Scientist: The target is holo-[acyl-carrier-protein] synthase from an unclassified Candidatus Arthromitus, and the binder is a nanobody.

Target sequence: MIIGIGCDILEICRVESLLEYKGFLNKYFTDNEIYMFNTQKNKKKYVNKIASNLCVKEAFFKSISSSHKLKNFKFKDVEVLRYEDGRPYLNLLNGLKQLNNNVSITISNERDYVVSFIILEN

Starting binder: QVQLVQSGGGLVQAGGSLRLSCAASVRGFSIYDMGWYRQAPGKQRELVADIIRDGSTSYADSGKGRFTISRDNAKNTVYLQMNRLKPEDTAVYYCHAFFIRDTEGEAWGQGTQVTVSS

The predicted pose of the binder on its target:
Amino acid sequence: MIIGIGCDILEICRVESLLEYKGFLNKYFTDNEIYMFNTQKNKKKYVNKIASNLCVKEAFFKSISSSHKLKNFKFKDVEVLRYEDGRPYLNLLNGLKQLNNNVSITISNERDYVVSFIILEN
Amino acid sequence: QVQLVQSGGGLVQAGGSLRLSCAASVRGFSIYDMGWYRQAPGKQRELVADIIRDGSTSYADSGKGRFTISRDNAKNTVYLQMNRLKPEDTAVYYCHAFFIRDTEGEAWGQGTQVTVSS
């Protein structure tokens, strides 16, 4: 049964502005995510990956916004990673761990924007 | 557009404390990341502390252990508690609001002078 749906869209150039603020990455992303960003081949891919991960986290927030049980999590409790073939997946941490088998995500990029969708099931 | 109104600066002796306040004129204050920057004469504006919408905080080394950022979402207000102030903390302090999903979601306060005398 679907218990939540989330969608978010983010303008990629906003991330370039965000990177000028000290501590931005460490406040929103886990060490594993930051490591993944730092393995990207060029700045465009680096920025795109950050924007994609942030967009997914926002979509996840929306997917649980109607649930009173899940209101108090942190951005770092939602880790967005990639399989070897490039597909995204969530690694939910701490109080969210039991949802790991119950979340589906997809990401789509267009030149200036990234969009993401999340379905939360039980 | 977010508008930010600051208060709480002034002159204080070294070792003293000040609490800066910044009130925001915006609906949905809780979705904004808030921060404090400072600019001493002849220097570039630098981050002092920030607090994102999930409550996570970050501090520059110059104020770590002495400064505390907090927010009250019910009052649309962010605070900077500054303890054990040093003459080196003398600067104009600026409140900053940022919303990552809006191209017009960035705003700065008017600035508040903090002067720490020895």

Numbering runs sequentially along each chain, with no antibody scheme. How does the binder sit?

Colleague: Every structure and binding outcome here is computed, not measured. The binder's CDR2 lies against target Lys27, Tyr28, Lys74 and Phe75, while its CDR1 residue Asp33 hydrogen-bonds to Tyr28. CDR3 covers target Arg14, Leu18, Tyr21 and Leu54 and reaches the acidic Asp8 and Glu58. From the framework, Tyr37 and Leu47 rest against target Tyr21 and Lys22, respectively.

Scientist: Binder Asp50 forms a salt bridge with target Lys27, Asp54 hydrogen-bonds with target Lys74 and Phe75, and Ser56 grazes both lysines. Does D50T+D54G+S56R improve binding, or is it a liability?

Colleague: It's a serious predicted liability, with no reliable binding position. Removing two acids and adding an arginine beside the target's lysines probably turns attraction into repulsion.

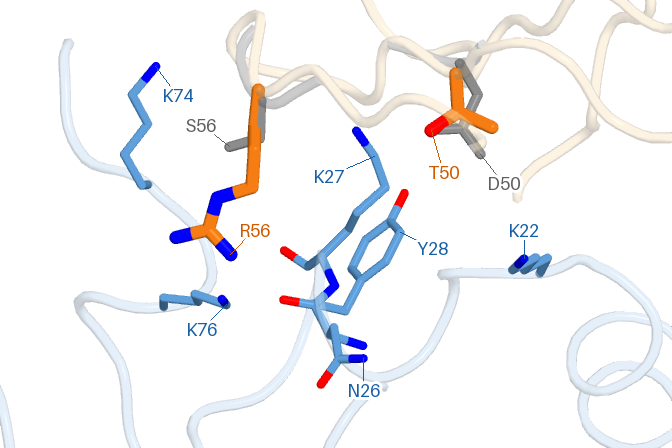
D50T and S56R overlaid on the earlier pose, with old side chains gray, new ones orange and target residues, including Lys27 and Lys74, blue. The close-ups each come from a single predicted structure, whose polar contacts are dashed; only those that persist from model to model count as bonds in the text.

Scientist: In S58W+R101Y, binder Ser58 touches target Lys27, while Arg101 pairs with target Asp8 and Glu58, near the like-charged Lys62. Would dropping this variant mean missing a better binder?

Colleague: No, predicted binding declines, and the placement becomes uncertain. Tyrosine cannot keep those salt bridges, and tryptophan may be too bulky; either could be responsible.

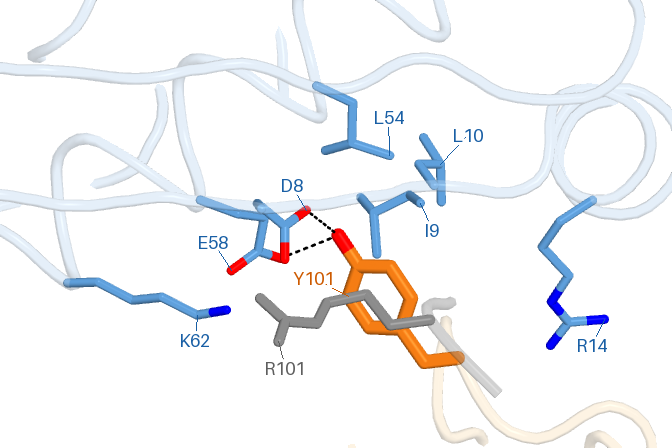
R101Y with target Asp8, Glu58 and Lys62.

Scientist: Binder Phe98 contacts target Arg14 and Leu18, Ile100 contacts target Leu18 and Leu54, and Glu106 hydrogen-bonds to target Tyr21. Gain, loss or no change from F98L+I100V+E106D?

Colleague: A predicted gain, making this the current lead. Leu98 sits against target Leu18 and Tyr21. Val100 keeps both leucine contacts and adds target Tyr28 and a backbone hydrogen bond to Arg14. Asp106 both hydrogen-bonds to and rests against Tyr21. Smaller side chains may let the loop settle closer, although binder Arg101 loses its Glu58 salt bridge.

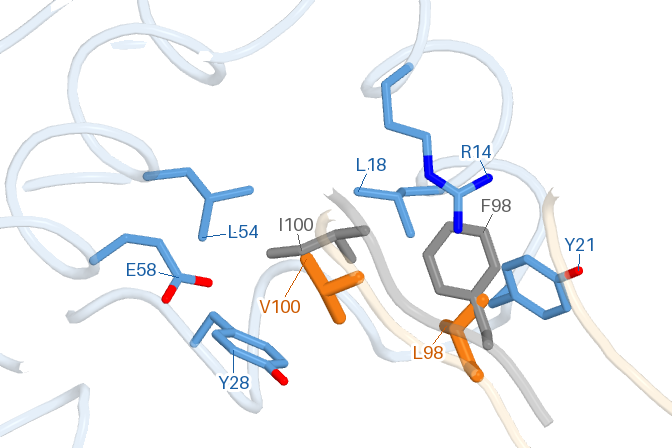
I100V and F98L with target Arg14, Leu18, Tyr21 and Tyr28.

Scientist: Binder Ser56 only brushes target Lys74, as Gly105 does target Arg14. Is S56E+G105Y an improvement over the current lead?

Colleague: No, it's predicted to be a long step backward, with no convincing pose. Such faint contacts explain little, though replacing glycine with tyrosine could distort CDR3.

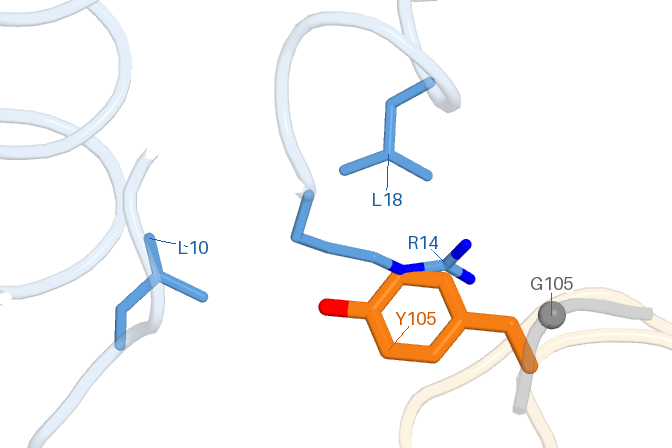
G105Y overlaid on the earlier pose, with target Leu10, Arg14 and Leu18.

Scientist: Binder Arg53 pairs with target Glu58 and leans on Phe75, His96 touches target Tyr21, and Val100 sits among target Leu18, Tyr28 and Leu54. How would binding shift with R53K+H96L+V100I?

Colleague: It would likely weaken sharply, and no dependable complex emerges. The starting design accommodates Ile100, so suspicion falls more on the other two mutations.

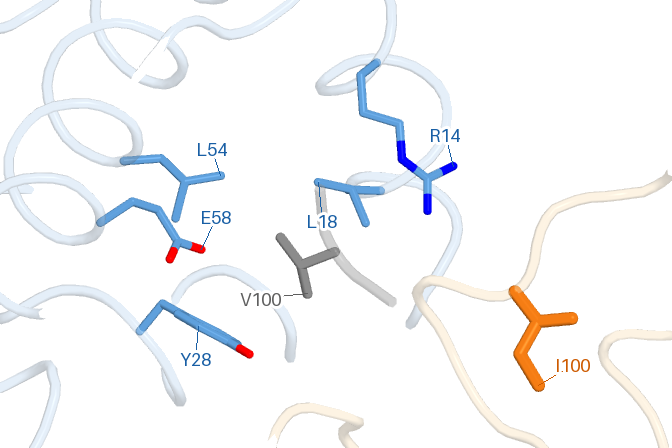
V100I overlaid on the earlier pose, with target Leu18, Tyr28 and Leu54.

Scientist: Binder Ile52 lies against target Lys27 and Tyr28, Arg53 bridges to target Glu58, and Gly105 skims target Arg14. What consequence does I52L+R53Y+G105D have?

Colleague: Computed binding becomes much weaker, and the pose is unresolved. Altered branching at 52 and a rigid ring at 53 might spoil the fit around Tyr28, but Asp105 could also contribute.

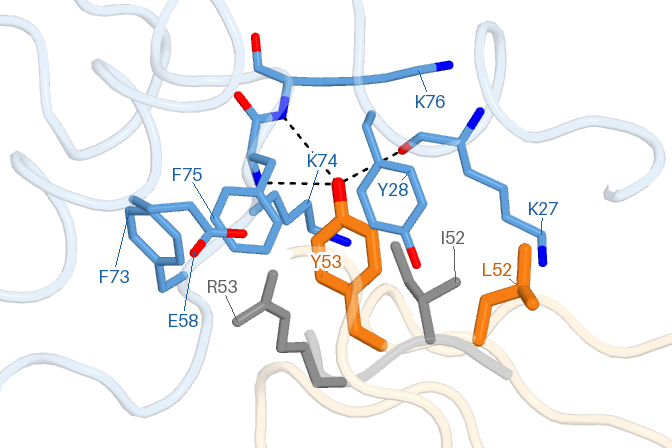
R53Y and I52L with target Lys27, Tyr28, Glu58 and Phe75.

Scientist: I52V+L98W+T103K changes that same Ile52, along with Leu98, which meets target Leu18 and Tyr21, and Thr103, which grazes target Glu11 and Arg14. Improvement or liability?

Colleague: A major liability in the prediction, leaving no trustworthy placement. Tryptophan may overfill the leucine's space, and lysine brings positive charge near Arg14.

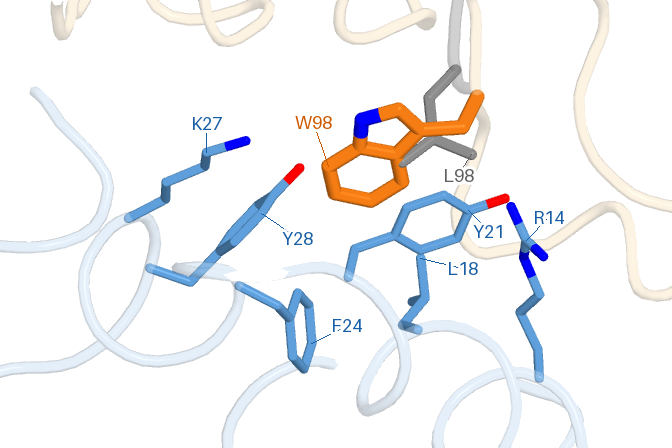
L98W with target Arg14, Leu18 and Tyr21.

Scientist: Binder Asp54 hydrogen-bonds to the backbone of target Phe75, while His96 and Leu98 both touch target Tyr21. If I drop D54W+H96V+L98Y, do I miss a better binder?

Colleague: No, expected binding falls steeply, without a clear pose. Tryptophan cannot accept a hydrogen bond as aspartate does, and the two new aromatics may crowd the interface.

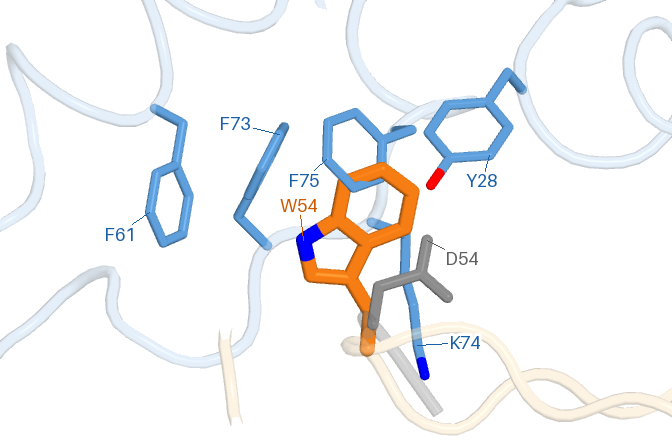
D54W overlaid on the earlier pose, with target Phe73, Lys74 and Phe75.

Scientist: D54V+V100Q replaces the aspartate beside target Lys74 and Phe75, and the valine facing target Leu18, Tyr28 and Leu54. Gain, loss or no change?

Colleague: A large predicted loss, with no credible arrangement. Both swaps plausibly mismatch their surroundings: valine removes a hydrogen-bonding side chain, while glutamine puts a polar amide into a hydrophobic patch.

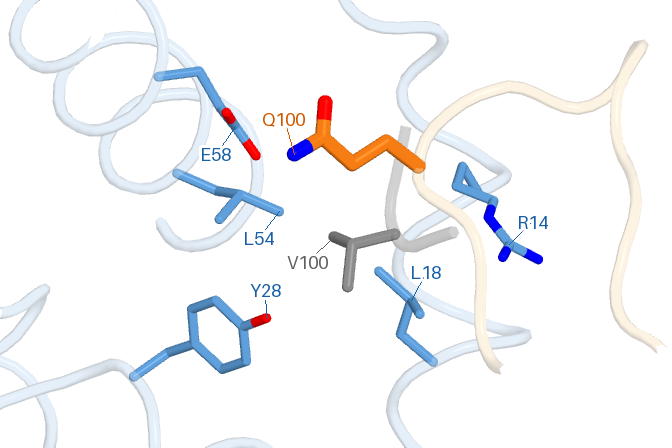
V100Q overlaid on the earlier pose, with target Leu18, Tyr28 and Leu54.

Scientist: Binder Asp102 makes a backbone hydrogen bond to target Arg14, which Thr103 and Gly105 hardly reach; Thr103 also brushes target Glu11. Does D102G+T103L+G105S improve on the current lead?

Colleague: Yes, modelled binding improves, and all three mutations carry forward. Gly102 keeps the backbone bond, Leu103 rests against Glu11, and Ser105 has no lasting target contact. Added flexibility and a larger nonpolar side chain may help, though neither is tested alone.

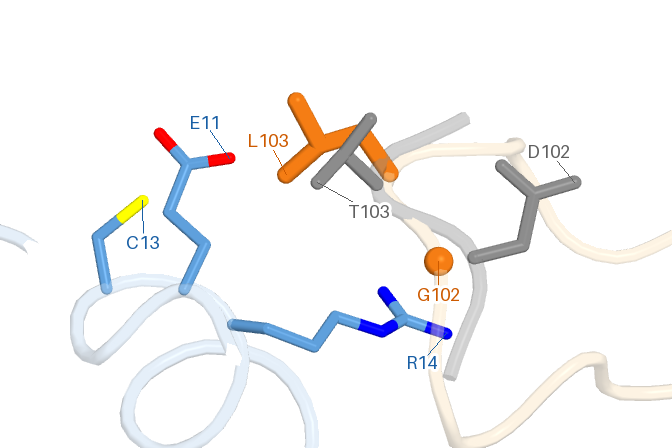
D102G and T103L with target Glu11, Cys13 and Arg14.

Scientist: Binder Phe99 has a backbone hydrogen bond to target Arg14. Arg101 pairs with target Asp8, bonds to the Ile9 backbone and lies against Glu58, close to Lys62. How would binding shift with F99N+R101K?

Colleague: It would probably strengthen, and this becomes the current lead. Asn99 retains the backbone bond, which needs no aromatic ring. Lys101 keeps Asp8 and Glu58, loses Ile9 and gains target Leu10. Less repulsion from Lys62 is one possible reason.

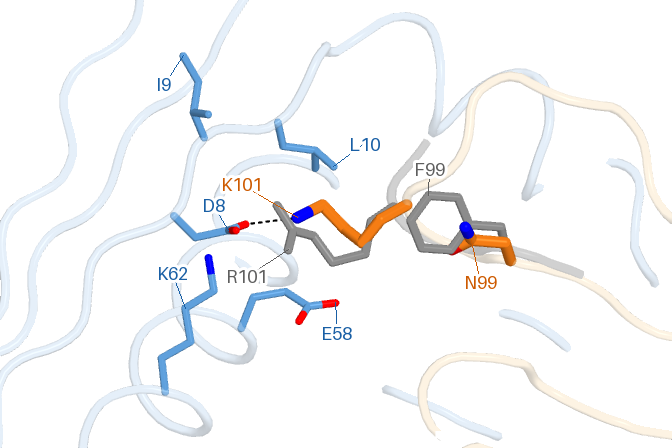
R101K and F99N with target Asp8, Leu10, Glu58 and Lys62.

Scientist: Binder Arg53 now hydrogen-bonds to target Tyr28 besides contacting Glu58 and Phe75, and Val100 nestles against target Leu18 and Tyr28. What does R53Y+V100F do to binding?

Colleague: Predicted binding becomes far weaker, with no settled pose. The salt bridge to Glu58 is no longer possible, and there may be too little room around Tyr28 for the added rings.

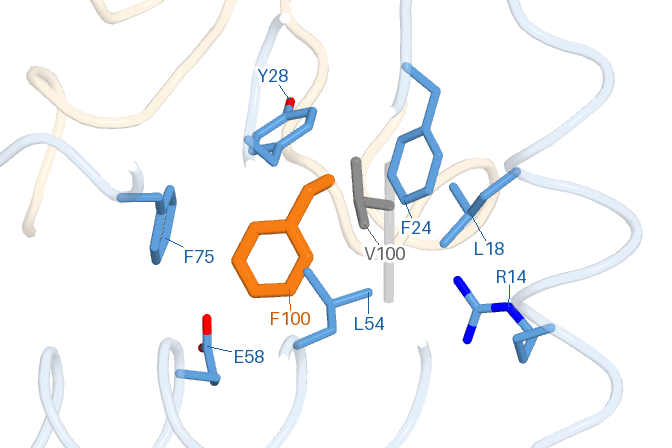
V100F with target Leu18, Tyr28 and Leu54.

Scientist: V100P+L103V alters that same valine, whose backbone bonds to target Arg14, and Leu103, now only grazing target Glu11. Does it help, or is it a liability?

Colleague: It's a predicted liability. Pro100 keeps the Arg14 bond and Leu18 but loses Tyr28, Val103 makes no consistent contact, and binder Lys101 leaves target Leu10. Reduced packing is the likely cost.

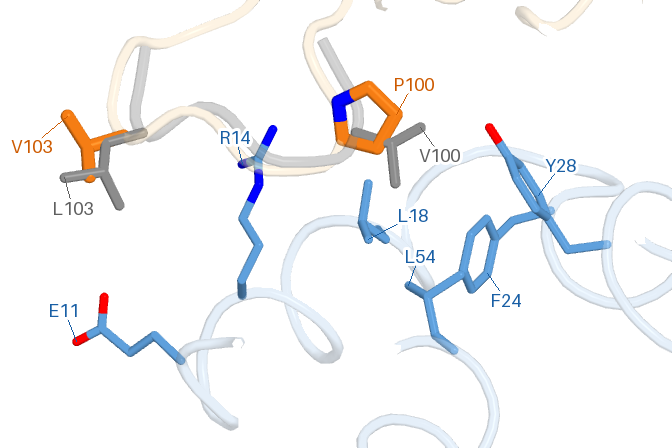
V100P and L103V with target Glu11, Arg14, Leu18 and Tyr28.

Scientist: Binder Leu98 leans on target Tyr21, and Gly102 bonds through its backbone to target Arg14. Would leaving out L98D+G102L cost me a better binder?

Colleague: No, computed binding drops heavily, and the binder cannot be placed reliably. Aspartate probably suits the nonpolar contact poorly, while leucine at 102 may hinder the loop.

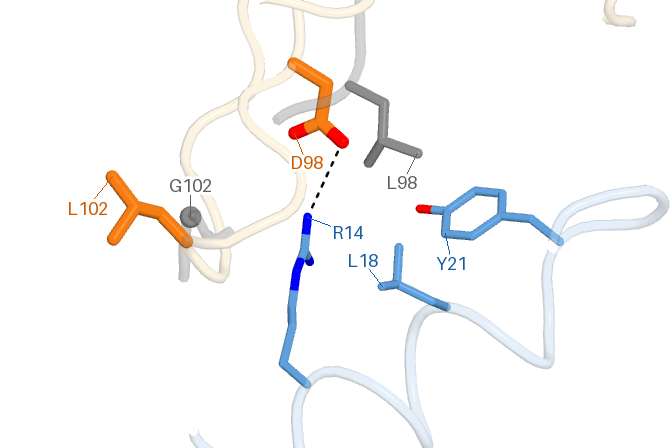
L98D and G102L with target Arg14, Leu18 and Tyr21.

Scientist: Binder Ile31 has no persistent target contact, whereas Arg53 engages target Tyr28, Glu58 and Phe75. Gain, loss or no change from I31S+R53I?

Colleague: A predicted gain, so this is now the current lead. Ser31 also stays clear, while Ile53 lies against Tyr28 and Phe75. Binder Leu103 gains target Cys13 and Arg14, though Lys101 loses target Asp8 and Leu10. Hydrophobic packing may outweigh the two lost salt bridges, but Ser31 could contribute indirectly.

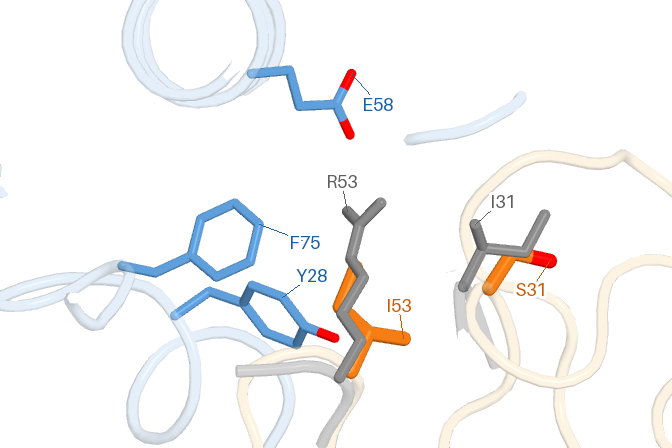
R53I and I31S with target Tyr28, Glu58 and Phe75.

Scientist: Binder Asp33 hydrogen-bonds to target Tyr28, Ile53 touches that ring and Phe75, and Gly55 skims target Lys74. Is D33V+I53N+G55R an improvement?

Colleague: No, it's a big step backward in modelled binding, with no well-defined pose. Swapping polar and nonpolar groups around Tyr28 may undo both contacts, and Arg55 could repel Lys74.

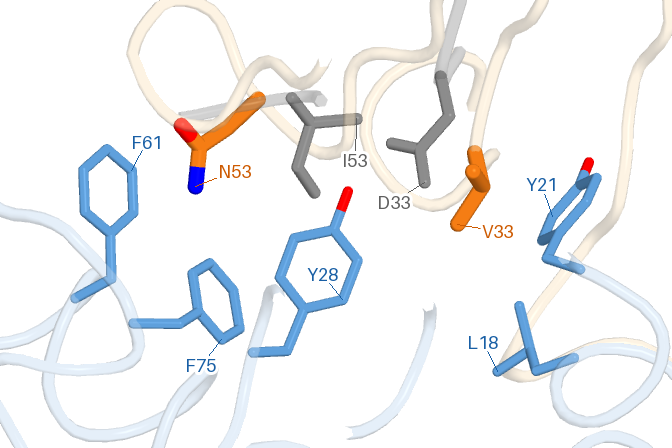
I53N and D33V with target Tyr28 and Phe75.

Scientist: Binder Ser56 and Gly102 make only glancing contact with target Lys74 and Arg14, respectively. How would binding shift with S56T+G102P?

Colleague: It would likely weaken greatly, and the placement is doubtful. The contacts don't explain it; proline may forbid a backbone shape that CDR3 needs.

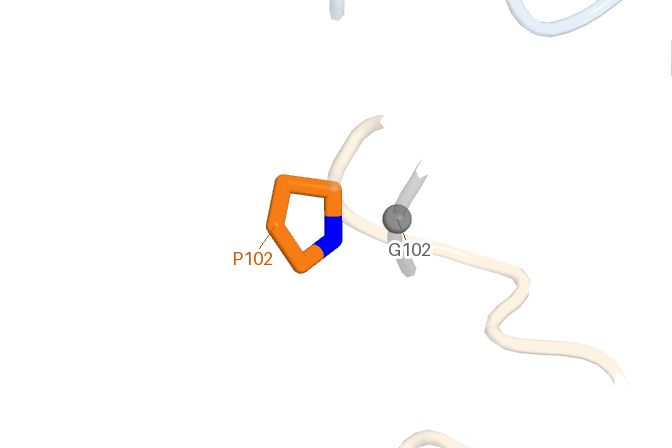
G102P, with no target residue near enough to draw.

Scientist: Binder Ile52 meets target Lys27 and Tyr28, Ser58 brushes that lysine, and Asp106 rests against target Tyr21. What consequence does I52V+S58N+D106A have?

Colleague: Predicted binding becomes much weaker. Val52 and Asn58 keep the same partners, while Ala106 loses Tyr21. That loss may matter, but binder His96 gains Tyr21 and Lys101 gains a backbone bond to target Arg14, so the contacts hardly explain so large a decline.

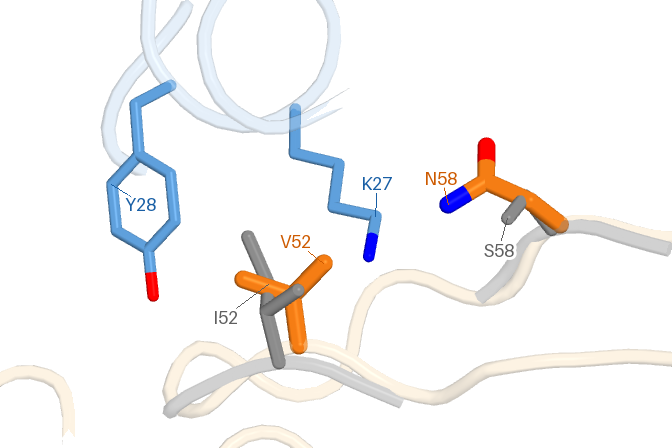
I52V and S58N with target Lys27 and Tyr28.

Scientist: Which design comes out best overall?

Colleague: The one carrying I31S+R53I+F98L+F99N+I100V+R101K+D102G+T103L+G105S+E106D. It is predicted to bind far better than the start, with moderate confidence in its interface.

Final binder: QVQLVQSGGGLVQAGGSLRLSCAASVRGFSSYDMGWYRQAPGKQRELVADIIIDGSTSYADSGKGRFTISRDNAKNTVYLQMNRLKPEDTAVYYCHALNVKGLESDAWGQGTQVTVSS

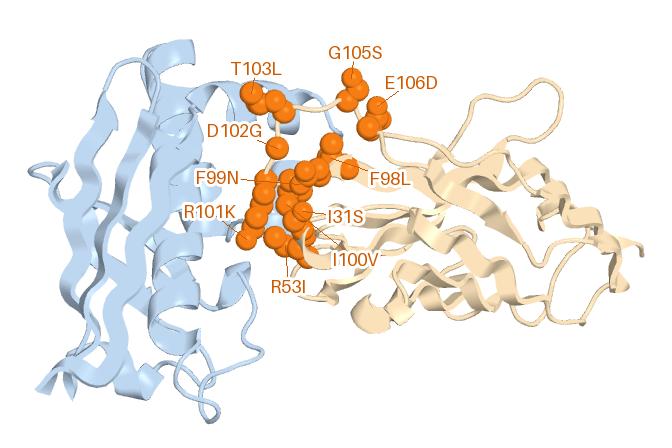
The whole final complex, with the target pale blue, the binder pale orange and side chains that differ from the start as orange spheres.

Scientist: What does this target want from a binder?

Colleague: The predictions favor compact hydrophobic side chains bordered by aspartates. Binder Ile52 and Ile53 cover target Lys27, Tyr28 and Phe75, Leu98 meets target Leu18 and Tyr21, and Leu103 meets target Cys13 and Arg14. Valine suits position 100, where the backbone bonds to Arg14. Among the binder's aspartates, Asp33 hydrogen-bonds to target Tyr28, Asp50 pairs with Lys27, Asp54 holds Lys74 and Phe75, and Asp106 rests against Tyr21. Salt bridges to target Asp8 and Glu58 appear dispensable.

The predictions disfavor variants that remove those aspartates, put aromatics at binder positions 53, 98 or 100, make those same positions small and polar or, at 100, glutamine, add arginine near the target's lysines, or introduce proline at 100 or 102. Every variant combines mutations, so these preferences are inferences from groups of changes.